# Fitting a nanobody to a helix and its neighboring loop

The surface this nanobody covers is made mostly of an alanine-rich helix studded with charged residues, the loop that follows it, and the edge of a second helix. It belongs to a polyketide cyclase / dehydrase and lipid transport protein from Janibacter melonis.

Target sequence: MRVGRVDVVDDTFVRGAAEDVRAALDARGLPDPGATGWPRGCGVGEVEDRGPKGVRWVSTGRLVGSMEIWLEPVPGGTLVHHYVRGTGRHPWRSPATLARDHTVGWKRLVHEVKDEIEGRAQSAG

Starting nanobody: DVQLQESGGGLVQAGGSLRLSCAASGSNIRFKSMGWWRQAPGKEREFVARIRSTGIIRLADSVKGRFTISIDSAENTLALQMNRLKPEDTAVYYCFAFSSRTYWGQGTQVTVSS

At the start, the binder's framework and CDR3 loop lie against the first target helix, around A23 and A27. CDR2 meets the target loop at D32, and CDR3 also reaches target E116 on the second helix.

All structures here are models, and the effects on binding are computed estimates that no experiment has tested. Each variant is built on the best design so far, called the working design, and compared with it.

## 1. What does R50→N do at the end of the helix?

Binder R50, in CDR2, hydrogen-bonds to the backbone of target D26 and L30, rests against G29 and forms a salt bridge with D32. Asparagine is shorter and neutral.

Result: The variant ranks worse, and R50 stays. No reliable binding pose emerges. Asparagine probably lacks the reach and charge to engage both the backbone and the aspartate.

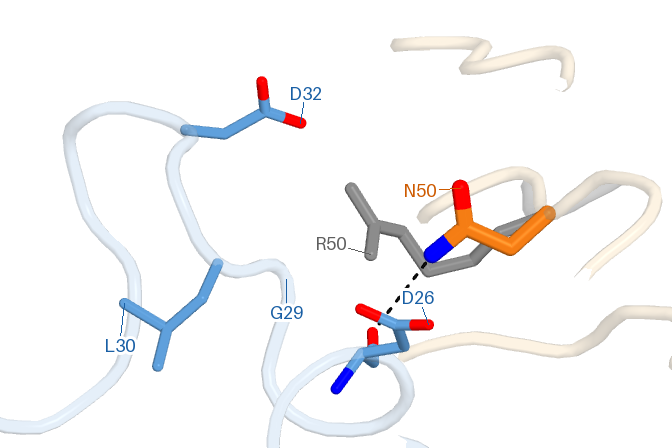
R50→N beside target D26, G29, L30 and D32, with the old side chain in gray, the new one in orange and target residues in blue. Dashes in these pictures mark polar contacts in a single prediction; the text follows the consensus of the predictions, so the two can differ.

## 2. How does R52→A affect the fit?

Binder R52, also in CDR2, only grazes target R28, G29, D32, G34 and A35. Alanine trims it to a methyl group.

Result: This version is predicted to bind more weakly and is set aside. Its placement on the target is uncertain, and the arginine's faint contacts do not readily explain the loss.

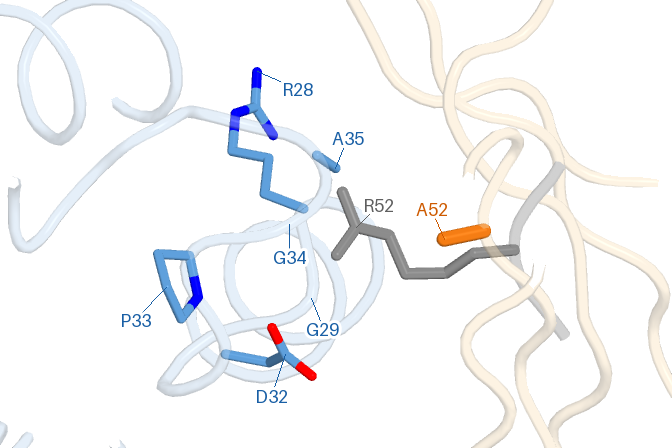
R52→A near target R28, G29 and the stretch from D32 to A35.

## 3. What happens when F98→E adds a charge?

In CDR3, binder F98 lays its ring against target A27 and R28. Glutamate offers a flexible, acidic side chain instead.

Result: The swap is predicted to be very harmful, so F98 remains. The complex cannot be modeled with confidence. Any attraction to target R28 apparently fails to replace the ring's broad packing surface.

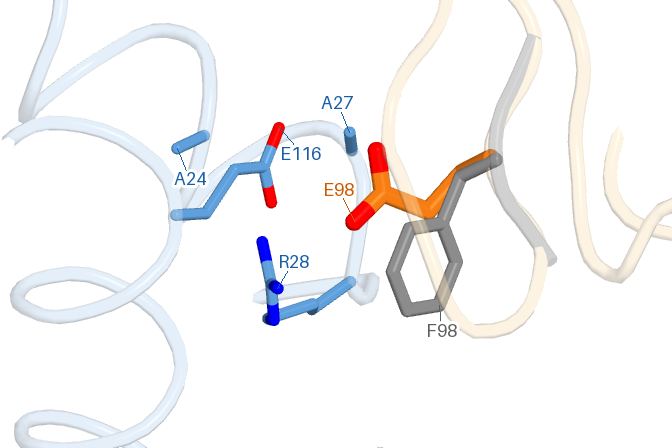
F98→E laid onto the earlier design's pose, with target A24, A27, R28 and E116.

## 4. What do R52→Q/S99→A do together?

Glutamine replaces binder R52, which brushes the target loop, while alanine replaces S99, a CDR3 residue with no consistent target contact.

Result: The pair ranks far better, and both swaps enter the working design. Q52 hydrogen-bonds to the backbone of target A35. Nearby, binder K32, T54 and I56 settle against target A35, G34 and D32, respectively, while A99 makes no lasting contact. A closer fit along the loop is the likely reason, though this variant alone cannot divide the credit between the swaps.

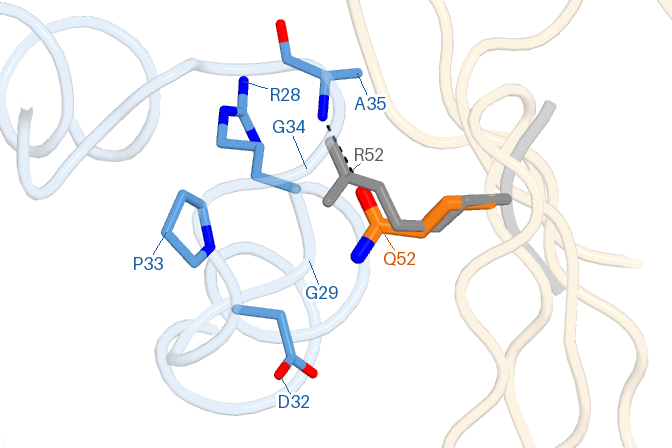
R52→Q with target R28, G29, D32, G34 and A35.

## 5. How does the nonpolar swap T102→L fare?

Binder T102, in CDR3, touches target A27 and hydrogen-bonds to target E116 through both its backbone and its side chain. Leucine has no hydroxyl to offer.

Result: The ranking hardly moves, and T102 is retained. Leucine keeps the backbone bond to E116 and leans on target A23 instead of A27. Binder R58 gains contact with target P31, while binder K32 and T54 lose their loop contacts. These gains and losses may roughly cancel.

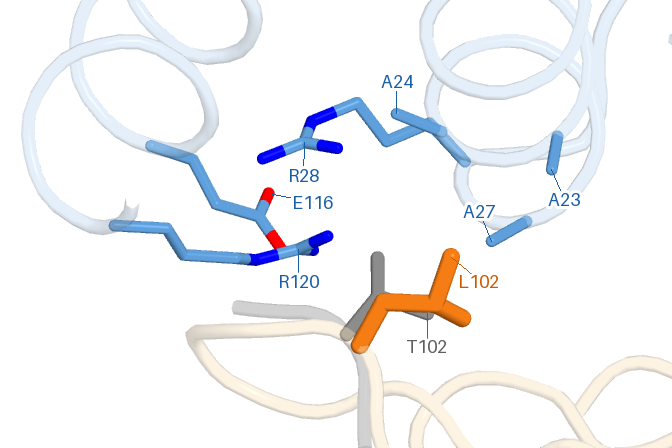
T102→L among target A23, A27, R28 and E116.

## 6. What about an acid there, T102→D?

Aspartate is close in size to binder T102, but puts a negative charge where threonine meets target A27 and bonds to E116.

Result: Predicted binding is much weaker, and the swap is dropped. There is no dependable pose to inspect, but trading a hydrogen-bond donor for a carboxylate beside E116 plausibly turns attraction into repulsion.

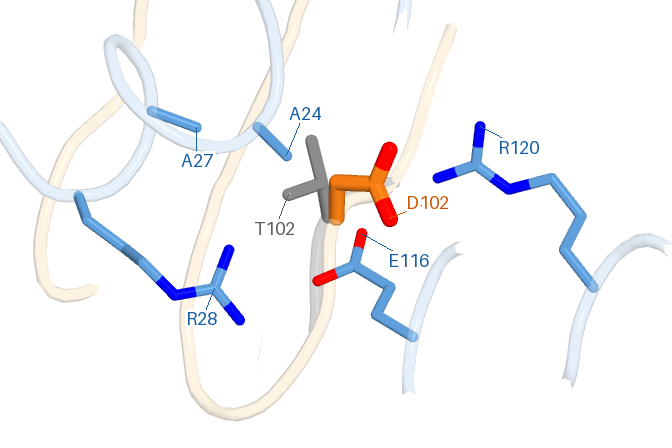
T102→D overlaid on the earlier design's pose, near target A27, R28, E116 and R120.

## 7. How does CDR2 respond to R58→P?

In the working design, binder R58 forms a salt bridge with target D32. Proline is uncharged and constrains the backbone.

Result: The variant ranks far worse and is not kept. Its position on the target is unresolved. The missing salt bridge, a distorted backbone or both could be responsible.

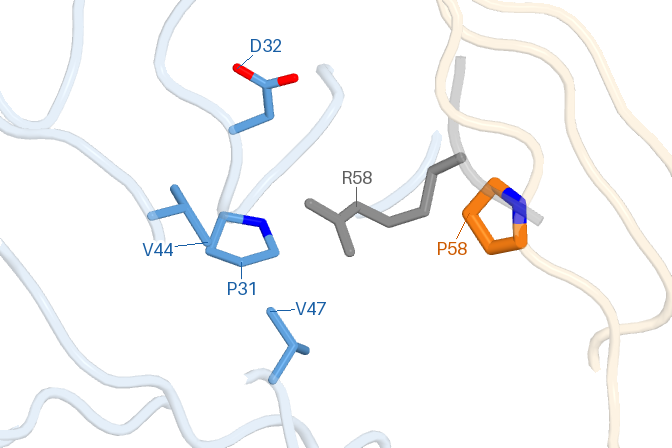
R58→P with target P31, D32, V44 and V47.

## 8. And how does it respond to R58→G?

Glycine also removes the side chain that pairs binder R58 with target D32, but it makes the backbone more flexible.

Result: This too is predicted to be very harmful, leaving R58 in place. Glycine has no stable contact and the binder shifts. Binder R50 loses its own salt bridge to D32 and its bond to the backbone of target G29, and binder K32 leaves target A35. Together with the proline variant, this suggests that R58 helps hold its neighbors in position.

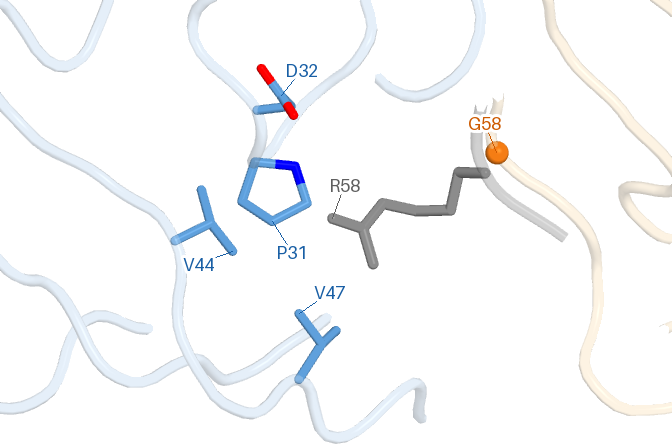
R58→G in the neighborhood of target P31, D32, V44 and V47.

## 9. What does Q52→K bring to the loop?

Binder Q52 hydrogen-bonds to the backbone of target A35. Lysine exchanges its neutral amide for a longer, positively charged side chain.

Result: The lysine variant is predicted to bind much more weakly, so Q52 stays. No convincing pose is found. Although acidic target D32 is nearby, the loop may suit the amide's length and bonding geometry better than another positive charge.

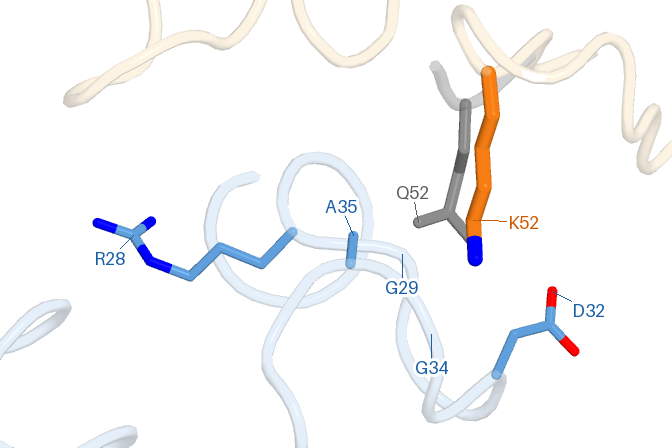
Q52→K beside target R28, G29, D32, G34 and A35.

## 10. What is the effect of T102→H?

Histidine can form hydrogen bonds, as binder T102 does with target E116, but it brings a flat ring to the spot next to target A27.

Result: It ranks far worse and is discarded. With the pose in doubt, one possible explanation is that a rigid ring fits poorly between the target helices, where leucine can adjust.

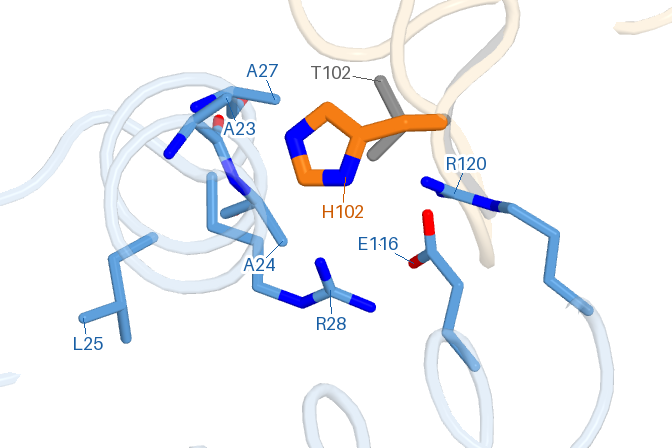
T102→H placed on the earlier design's pose, with target A23, A24, A27, R28 and E116.

## 11. Where does S100→Q leave the design?

Binder S100, in CDR3, has only glancing contact with target R28 and E116. Glutamine is also polar and reaches farther.

Result: The swap is predicted to be harmless but brings no clear gain, so S100 is kept. Glutamine skims the same residues, and its extra length seems to find nothing to hold.

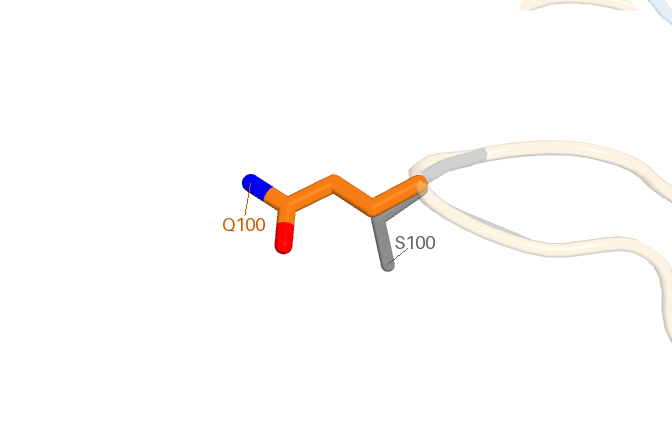
S100→Q, with no target residue close enough to be drawn.

## 12. What comes of F98→D/R101→N?

Binder F98 sits against target A27 and R28, and binder R101 against target E116. These swaps shorten both side chains and make CDR3 more negative.

Result: Much weaker binding is predicted, and neither swap is carried forward. The binder cannot be placed reliably. The earlier F98→E variant suggests that replacing the ring with an acid could be enough, but the share due to R101→N is unknown.

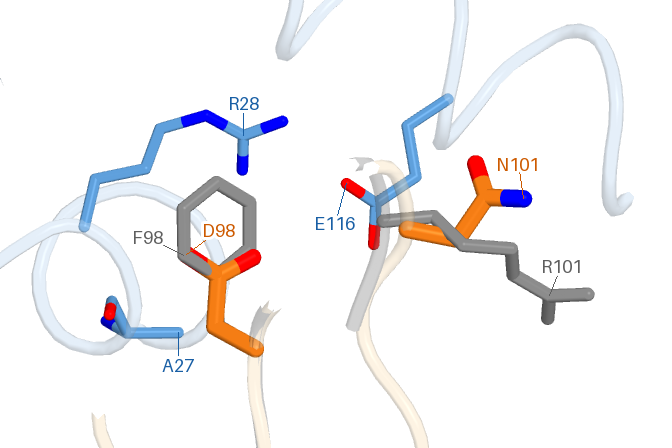
F98→D/R101→N superimposed on the earlier design's pose, beside target A27, R28 and E116.

## 13. What does the reversal Q52→R reveal?

Binder Q52, bonded to the backbone of target A35, returns to the original arginine while A99 stays.

Result: The reversal ranks worse, so glutamine remains. Arginine forms a salt bridge with target D32 and binder R58 picks up target P31, but the A35 bond disappears, along with the loop packing of binder K32, T54 and I56. This isolates a benefit of Q52, probably a snug fit along the loop that outweighs an added charge pair.

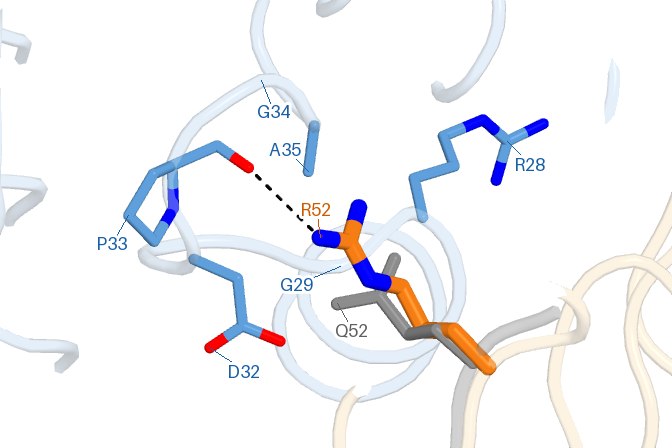
Q52→R alongside target R28, G29, D32, G34 and A35.

## 14. How does T102→Y compare?

Tyrosine has a hydroxyl, like binder T102, but carries it at the tip of an aromatic ring. The threonine it replaces contacts target A27 and E116.

Result: The change is predicted to be very harmful, and T102 stays. No trustworthy pose results. As with histidine, the ring is probably too bulky, and its hydroxyl would sit far from where threonine's does.

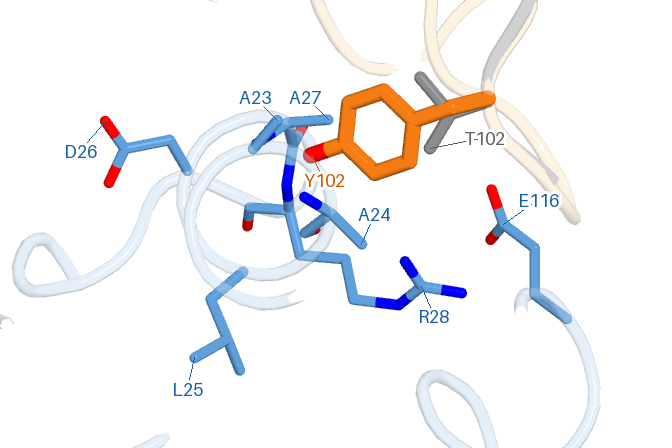
T102→Y laid onto the earlier design's pose, with target A23 through R28 and E116.

## 15. What follows from F96→G?

Binder F96, at the start of CDR3, presses against target A27. Glycine removes the side chain entirely.

Result: The variant is predicted to bind more tightly and becomes the working design. G96 has no persistent target contact, but binder framework residue W37 trades its contact with target A23 for one with A27 and gains a hydrogen bond to target D26. Removing the ring may give the tryptophan room to meet the helix more favorably.

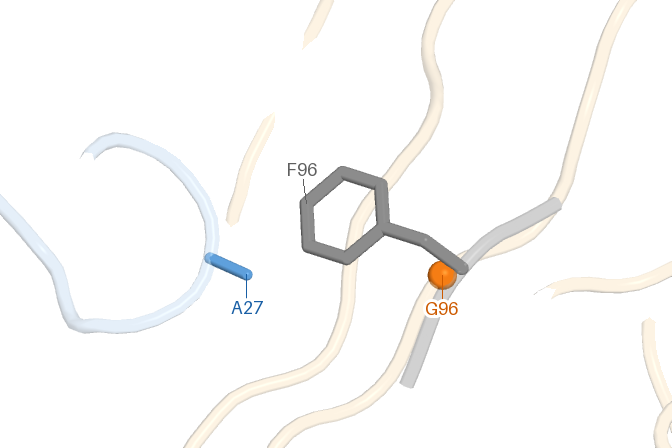
F96→G next to target A27.

## 16. What does F98→Y change?

Binder F98 still lies against target A27 and R28. Tyrosine preserves the ring and adds a hydroxyl at its tip.

Result: The swap ranks better and joins the working design. Y98 keeps both contacts and also reaches target E112, touching it and forming a hydrogen bond. The gain likely comes from adding a link to the second helix while preserving the packing on the first.

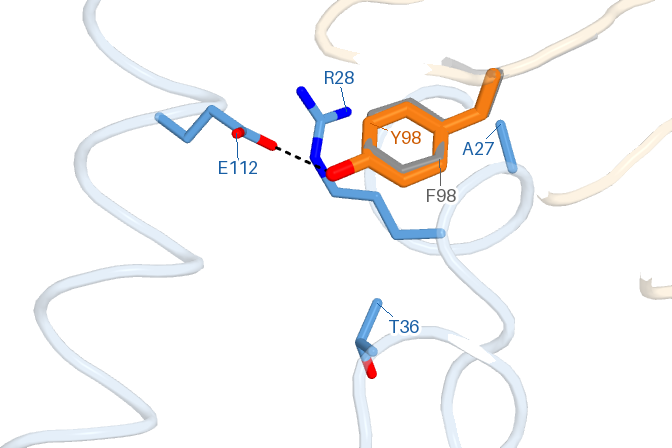
F98→Y with target A27, R28, T36 and E112.

## 17. How does S100→N play out?

Binder S100 now lightly brushes target R28 and E112. Asparagine replaces its hydroxyl with a compact amide.

Result: Predicted binding is essentially unchanged, and the working design keeps serine. Asparagine's contacts are just as faint, consistent with a position on the rim of the interface.

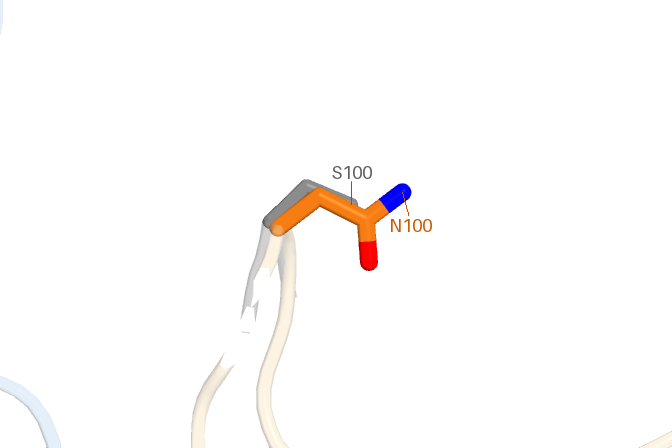
S100→N, with no target residue near enough to appear.

## What this target wants from a binder

The best design carries R52→Q/F96→G/F98→Y/S99→A. It ranks far better than the starting nanobody, and its interface is modeled with confidence.

Final sequence: DVQLQESGGGLVQAGGSLRLSCAASGSNIRFKSMGWWRQAPGKEREFVARIQSTGIIRLADSVKGRFTISIDSAENTLALQMNRLKPEDTAVYYCGAYASRTYWGQGTQVTVSS

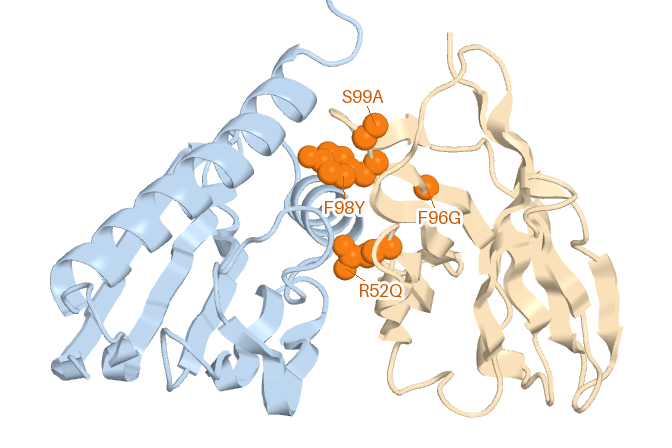
The whole final complex, with the target in pale blue, the binder in pale orange and side chains that differ from the start as orange spheres.

Along the target loop, the predictions favor arginines at binder positions 50 and 58, both paired with target D32, and a neutral glutamine at 52 that bonds to the backbone of target A35. Binder K32, T54 and I56 pack around them. Shortening either arginine or putting a positive charge at 52 is disfavored.

Against the helices, the predictions favor an aromatic ring at binder position 98, preferably tyrosine, which spans target A27, R28 and E112. Glycine is preferred to phenylalanine at 96, apparently making room for binder W37 at target D26 and A27. Threonine at 102 suits target E116, and leucine is tolerated. The choices to avoid are acids at 98 or 102 and rings at 102, while position 100 is indifferent to the polar swaps tried.

Other modeled contacts are never varied, including binder S33 with target A27, binder W104 with target A23, and binder R45 with target E19 and D20, so how much they contribute remains open.